Designing a nanobody against a bacterial transposase

Let's begin with a histidine. It sits on a helix of our target, a bacterial IS116/IS110/IS902 transposase C-terminal domain-containing protein, where two of the nanobody's loops meet it, one with an aromatic ring and one with an acid. All structures and outcomes here are computed predictions, and none has been checked in the laboratory.

Here is the target: MHLIPQSKLAQNIQSITGFGIICATELAAEIGTISRFASEPALARYIGMAPLDNSSGVYSGTKAGKQINRRAKAAMMTAVARHYYHTPQSKEYYLKKRAEGKKHNQAVRSLGRHITRVIWSLVKHDKFYVERVNLKESA

And here is the starting nanobody: QVQLVESGGGLVRTGGSLRLSCAASGSIFGFYHMKWYRQAPGLQREWIATIYHNGRTEYASSVEGRFTGSRENEETVYLYLNNLEPEDTAVYYCEVLVLETDETYWGQGTQVTVSS

Folding the sequences together gives this model.
Amino acid sequence: MHLIPQSKLAQNIQSITGFGIICATELAAEIGTISRFASEPALARYIGMAPLDNSSGVYSGTKAGKQINRRAKAAMMTAVARHYYHTPQSKEYYLKKRAEGKKHNQAVRSLGRHITRVIWSLVKHDKFYVERVNLKESA
Amino acid sequence: QVQLVESGGGLVRTGGSLRLSCAASGSIFGFYHMKWYRQAPGLQREWIATIYHNGRTEYASSVEGRFTGSRENEETVYLYLNNLEPEDTAVYYCEVLVLETDETYWGQGTQVTVSS
Repeated sequence: MHLIPQSKLAQNIQSITGFGIICATELAAEIGTISRFASEPALARYIGMAPLDNSSGVYSGTKAGKQINRRAKAAMMTAVARHYYHTPQSKEYYLKKRAEGKKHNQAVRSLGRHITRVIWSLVKHDKFYVERVNLKESA
Repeated sequence: QVQLVESGGGLVRTGGSLRLSCAASGSIFGFYHMKWYRQAPGLQREWIATIYHNGRTEYASSVEGRFTGSRENEETVYLYLNNLEPEDTAVYYCEVLVLETDETYWGQGTQVTVSS
């Protein structure tokens, strides 16, 4: 049985410690492509890593960029929790948030907000570096 | 602000070896891509190696098989230069991409001189 190649987005996500093939593939499928988001904060809101007021409802349906994608949030929360357990600097950040009075899920989500910026940069720079290298090599 | 320290350069004879290091600090999480470039006098800066945040490596064909990059930890990478030749004489630079902030930084460079 031949494995189906992962998308470039899934490969970039999986490169982060704690983001295994299952979570990375799920996140990539729910996100689709970074270009559908106007900004990194928009992606963060969509995958549930931005802080929200308690008065907001959780919608059962999904529209890109307008509501939290519950599957993406669940995958992010799982992966980030695994990430910090295996990453000393991220574990220190998590523990700092807990000492400040944040509950477990609040601390994980806060760390996930930072990891979302890393995901955004990985995708952006991978595309950018490929284009620069190809142009230099063809010149 | 991220700080870079490059070290390990020096004078060696043809066939000798050196280990260069690049250490970055000032980011909370240590998600860095680190690249090595070199520049010989009168020439353009040449990419030679990339060490990604997860330890994956890539090399220019000119150094593949002779140079080996590795990540010691979240903040430090090494570049092992083996079987050095006089044409490897150059200033070696580390470029650091800080993934969370999307910012790049360059070190001051470390001189490698290979005598015949």

Numbering runs sequentially along each chain, with no antibody scheme. Our histidine is target H114, touched by binder F29 from CDR1 and E100 from CDR3. The rest of CDR3 follows the helical surface toward target H125, while CDR2 meets target S15. Each trial mutates the working design, the best so far, and is compared with it.

Trial 1. With L99R/E100S in CDR3, predicted affinity falls sharply. Binder L99 lay against target V118, S121 and L122, and E100 made a hydrogen bond to H114 and a salt bridge to R117. The variant has no reliable pose. A charge on a greasy patch could be responsible, as could the missing acid, but we cannot separate them here.

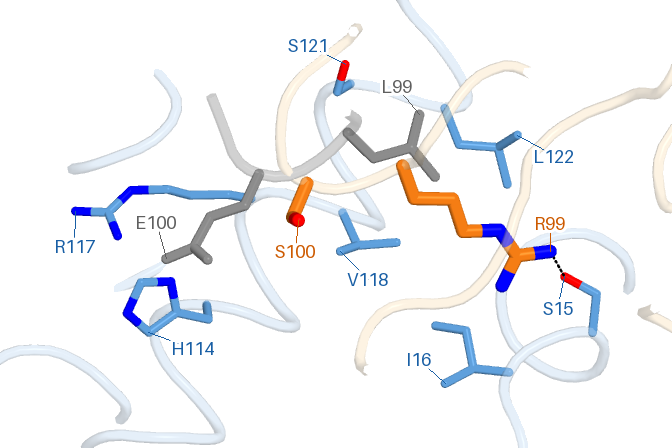
L99R/E100S near target H114, R117, V118 and L122, with old side chains in gray, new ones in orange and target residues in blue. In every panel, a dashed line is a polar contact in that particular model; the description keeps to bonds found in a majority of the models.

Trial 2. G30L, in CDR1, is expected to make a weaker binder. The glycine's backbone hydrogen-bonded to target Q89; the leucine loses that bond and leans on H114 instead. Glycine allows backbone shapes that other residues resist, and this loop may need one. We keep G30.

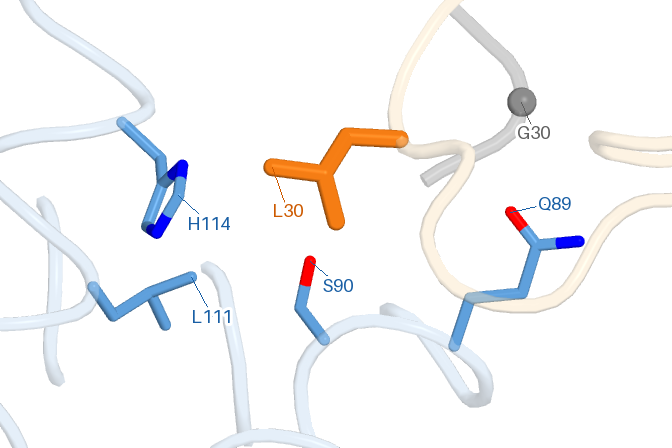
G30L beside target Q89, S90, L111 and H114.

Trial 3. L99G sends predicted affinity far down. Glycine has no side chain to cover target V118 and L122, and no dependable pose emerges. This time position 99 changes alone, so the leucine itself matters, probably by burying nonpolar surface and steadying its backbone bond to S121.

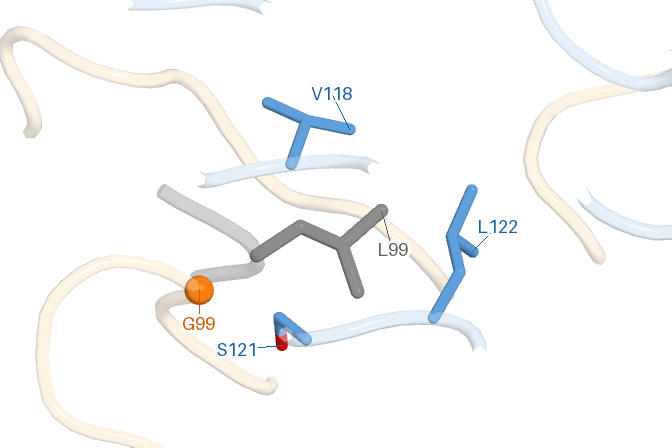
L99G laid onto the earlier design's pose, near target V118, S121 and L122.

Trial 4. Further along CDR3, D102Y is expected to give a much weaker binder. The aspartate formed a salt bridge with target K124 and hydrogen bonds with S121 and H125. With tyrosine, the nanobody cannot be placed with confidence. A large neutral ring seems a poor substitute for a compact acid among these polar partners.

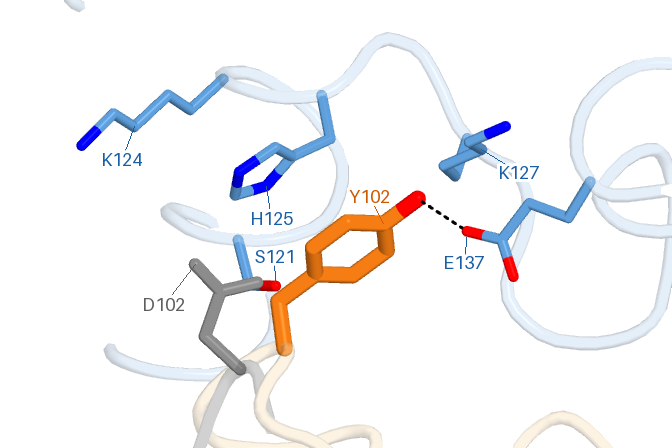
D102Y with target S121, K124 and H125.

Trial 5. For M34T, in CDR1, predicted affinity rises. Neither the methionine nor the threonine keeps any lasting contact with the target, so the contacts don't explain the gain. An effect on how the loop is supported is possible, but that is a guess. T34 joins the working design.

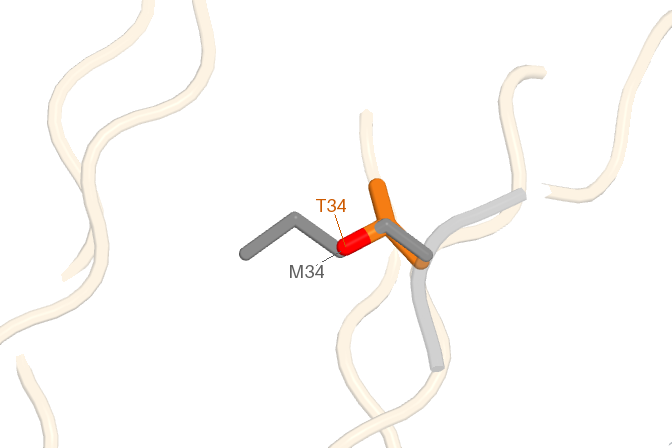
M34T, with no target residue close enough to be drawn.

Trial 6. I28T/E100D is expected to produce a much stronger binder. In CDR1, I28 only grazed target Q89, whereas T28 hydrogen-bonds to it through the backbone. In CDR3, the shorter D100 keeps the hydrogen bond to H114 and the salt bridge to R117, though it no longer rests against that arginine. Either change could help, and this trial cannot divide the credit. We carry both forward.

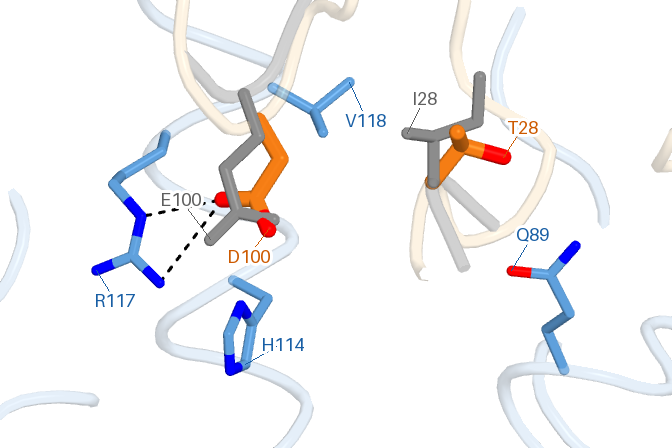
I28T/E100D with target Q89, H114, R117 and V118.

Trial 7. Predicted affinity drops steeply with T28I/L97V. Binder T28 supplied a backbone bond to target Q89, and L97, in CDR3, lay against H125. The variant finds no convincing pose. Earlier designs docked with I28, which casts suspicion on the shorter valine, but that mutation is not tested alone.

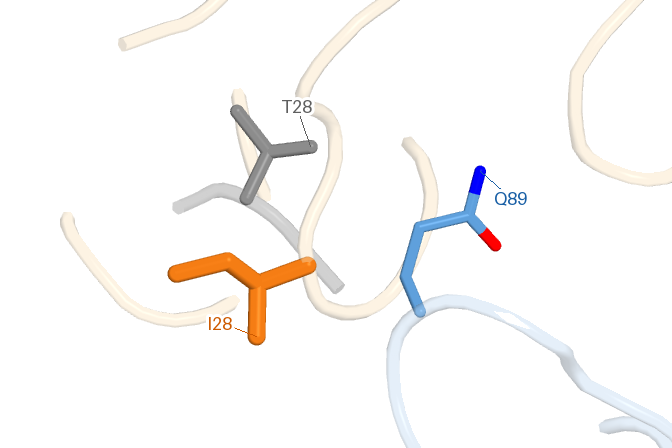
The T28I mutation beside target Q89.

Trial 8. D102E is expected to be a weaker binder. In the working design, D102 pairs with target K124 and hydrogen-bonds to H125. Glutamate keeps the salt bridge and lies against S121 and K124, but its hydrogen bond goes to S121 instead. The charge is unchanged, so reach appears to matter too. Aspartate stays.

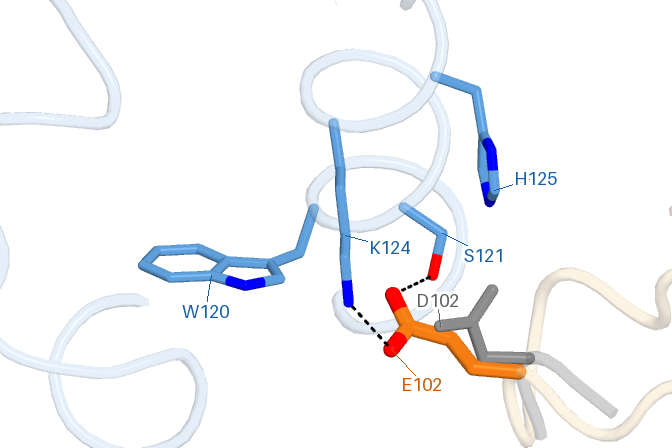
D102E among target S121, K124 and H125.

Trial 9. Now to CDR2, where H53Y makes predicted affinity fall a long way. The histidine hydrogen-bonds to both the side chain and the backbone of target S15, and touches L122. Tyrosine still contacts both residues but loses the bond to the backbone. Perhaps only the smaller ring, with its two nitrogens, can satisfy both groups.

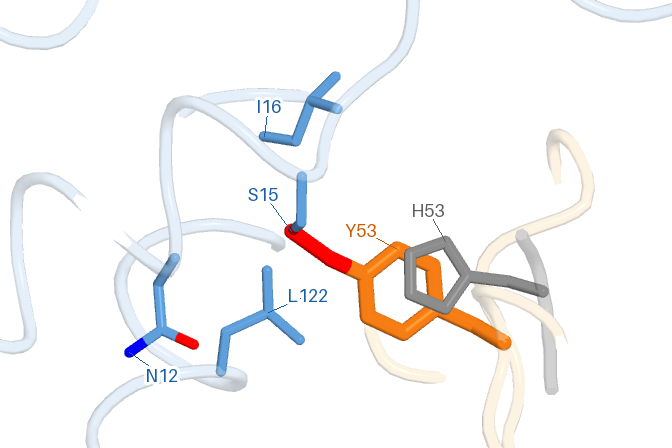
H53Y near target S15, I16 and L122.

Trial 10. F31Y/Y32F, in CDR1, leaves predicted affinity about level. Binder F31 sits among target I16, H83, I115 and V118. Tyrosine gives up I115 but gains hydrogen bonds to T17 and its backbone. Position 32 has no persistent target contact either way, while binder Y52 newly touches target F128. The extra contacts bring no net gain, and the working design stands.

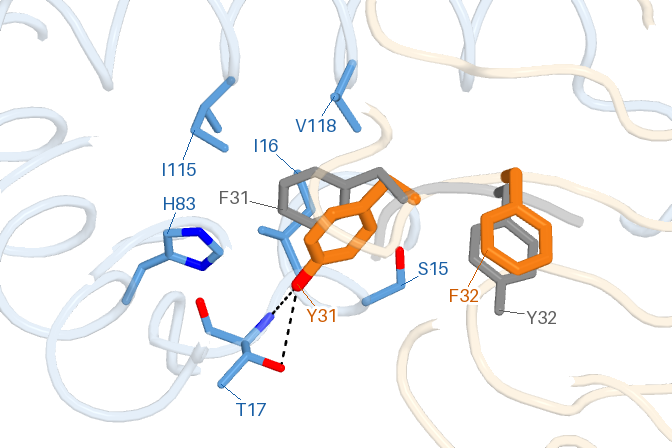
F31Y/Y32F with target I16, T17, H83, I115 and V118.

Trial 11. We expect a far weaker binder from F29H/L97T. F29 nestled among target S90, Y93, L111 and H114, with a backbone bond to Q89, and L97 covered H125. No trustworthy pose remains. Both mutations put a smaller, more polar group in place of a hydrophobic one, and either might account for the loss.

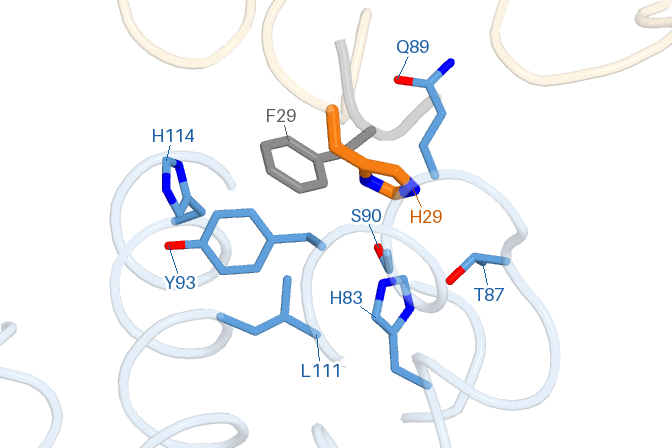
F29H laid onto the earlier design's pose, near target Q89, S90, Y93, L111 and H114.

Trial 12. With F31Y/T101S, predicted affinity is essentially unchanged. Y31 again trades target I115 for hydrogen bonds to T17, and position 101, in CDR3, stays clear of steady contact. Seeing this with two different partners suggests that position 31 accepts either ring, the new bonds perhaps just repaying the lost packing. We adopt neither mutation.

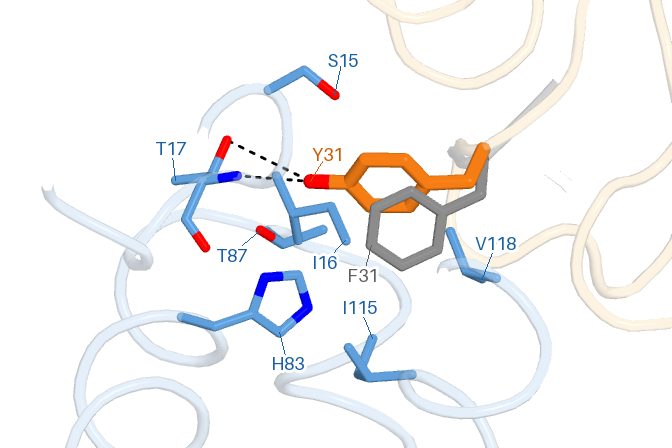
F31Y with target I16, T17, H83, I115 and V118.

Trial 13. L99F brings a large fall in predicted affinity. Leucine fitted against target V118, S121 and L122; phenylalanine yields no credible pose. So being hydrophobic is not enough. Taken with the glycine and arginine variants, this points to a patch that suits leucine's particular size and shape.

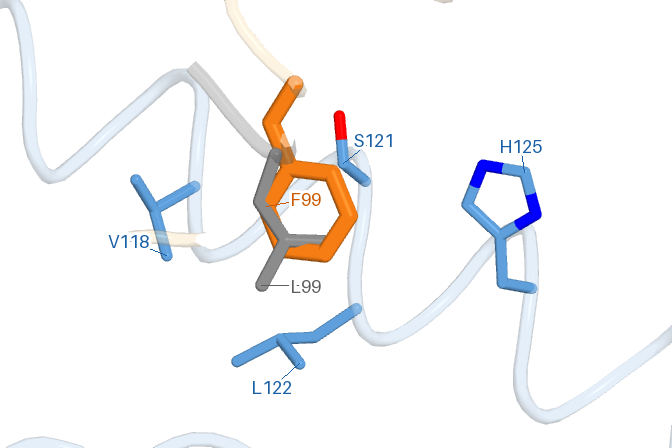
L99F laid onto the earlier design's pose, near target V118, S121, L122 and H125.

Trial 14. F29Q/D100A is expected to bind far more weakly. It removes the ring that met target Y93, L111 and H114, along with the acid that bonded to H114 and R117, and the pose becomes uncertain. Both side chains around our histidine go together, so we cannot say which matters more.

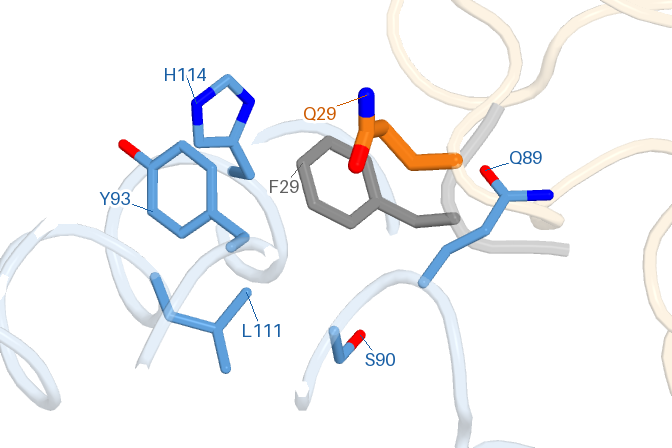
F29Q laid onto the earlier design's pose, near target Q89, Y93, L111 and H114.

Trial 15. On making N54K in CDR2, we see predicted affinity plunge. The asparagine simply rested on target S15, and the lysine variant has no settled pose. That modest contact hardly explains so large a loss, though a long, charged side chain might disturb the loop that carries H53.

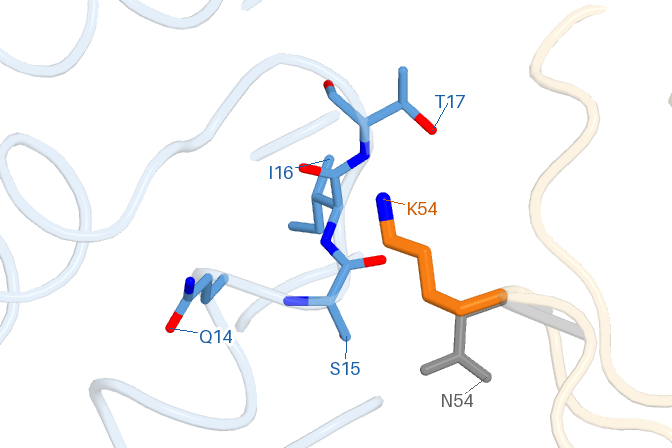
N54K laid onto the earlier design's pose, near target Q14, S15, I16 and T17.

Trial 16. Predicted affinity falls with D100E. Glutamate keeps the hydrogen bond to target H114 and the salt bridge to R117, and even regains packing against the arginine. The contacts alone don't explain the decline; the shorter acid may make the same bonds with less freedom to lose. This isolates position 100 and suggests that aspartate supplied at least part of the gain in trial 6.

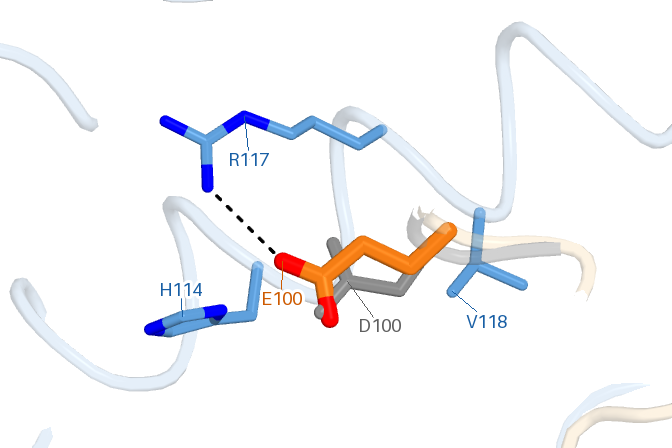
D100E with target H114, R117 and V118.

The best design overall is therefore the one from trial 6. It carries I28T/M34T/E100D, has a confidently modelled interface, and is expected to be a much stronger binder than the start.

Its sequence is: QVQLVESGGGLVRTGGSLRLSCAASGSTFGFYHTKWYRQAPGLQREWIATIYHNGRTEYASSVEGRFTGSRENEETVYLYLNNLEPEDTAVYYCEVLVLDTDETYWGQGTQVTVSS

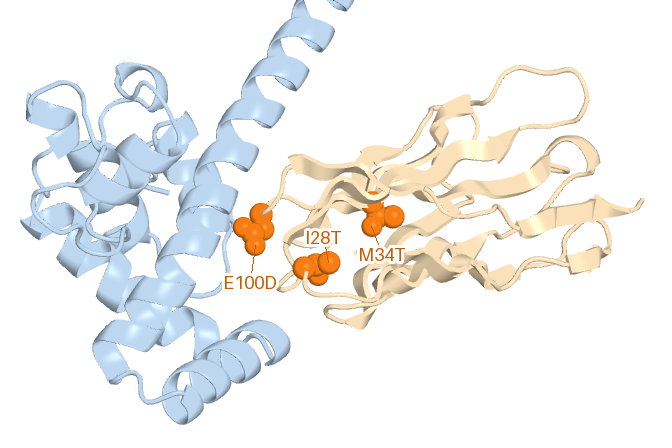
The whole final complex, with the target in pale blue, the binder in pale orange and the side chains that differ from the start as orange spheres.

So what does this target want? In CDR3, the predictions favor short acids: binder D100 facing target H114 and R117, and D102 facing K124 and H125. They favor leucine at 99, over V118 and L122. In CDR1, they favor an aromatic ring at 31 and a flexible glycine at 30, and the best design bonds to target Q89 through the backbone of T28 and F29, helped by framework E74. Binder F29 and L97 look worth keeping, although each is only changed alongside another residue. In CDR2, H53 and N54 are preferred against target S15, and away from the interface so is T34.

The predictions argue against lengthening either acid, shrinking or enlarging L99, and putting tyrosine at 53 or 102, leucine at 30 or lysine at 54. On this surface, they favor a side chain that fits over one that merely touches more.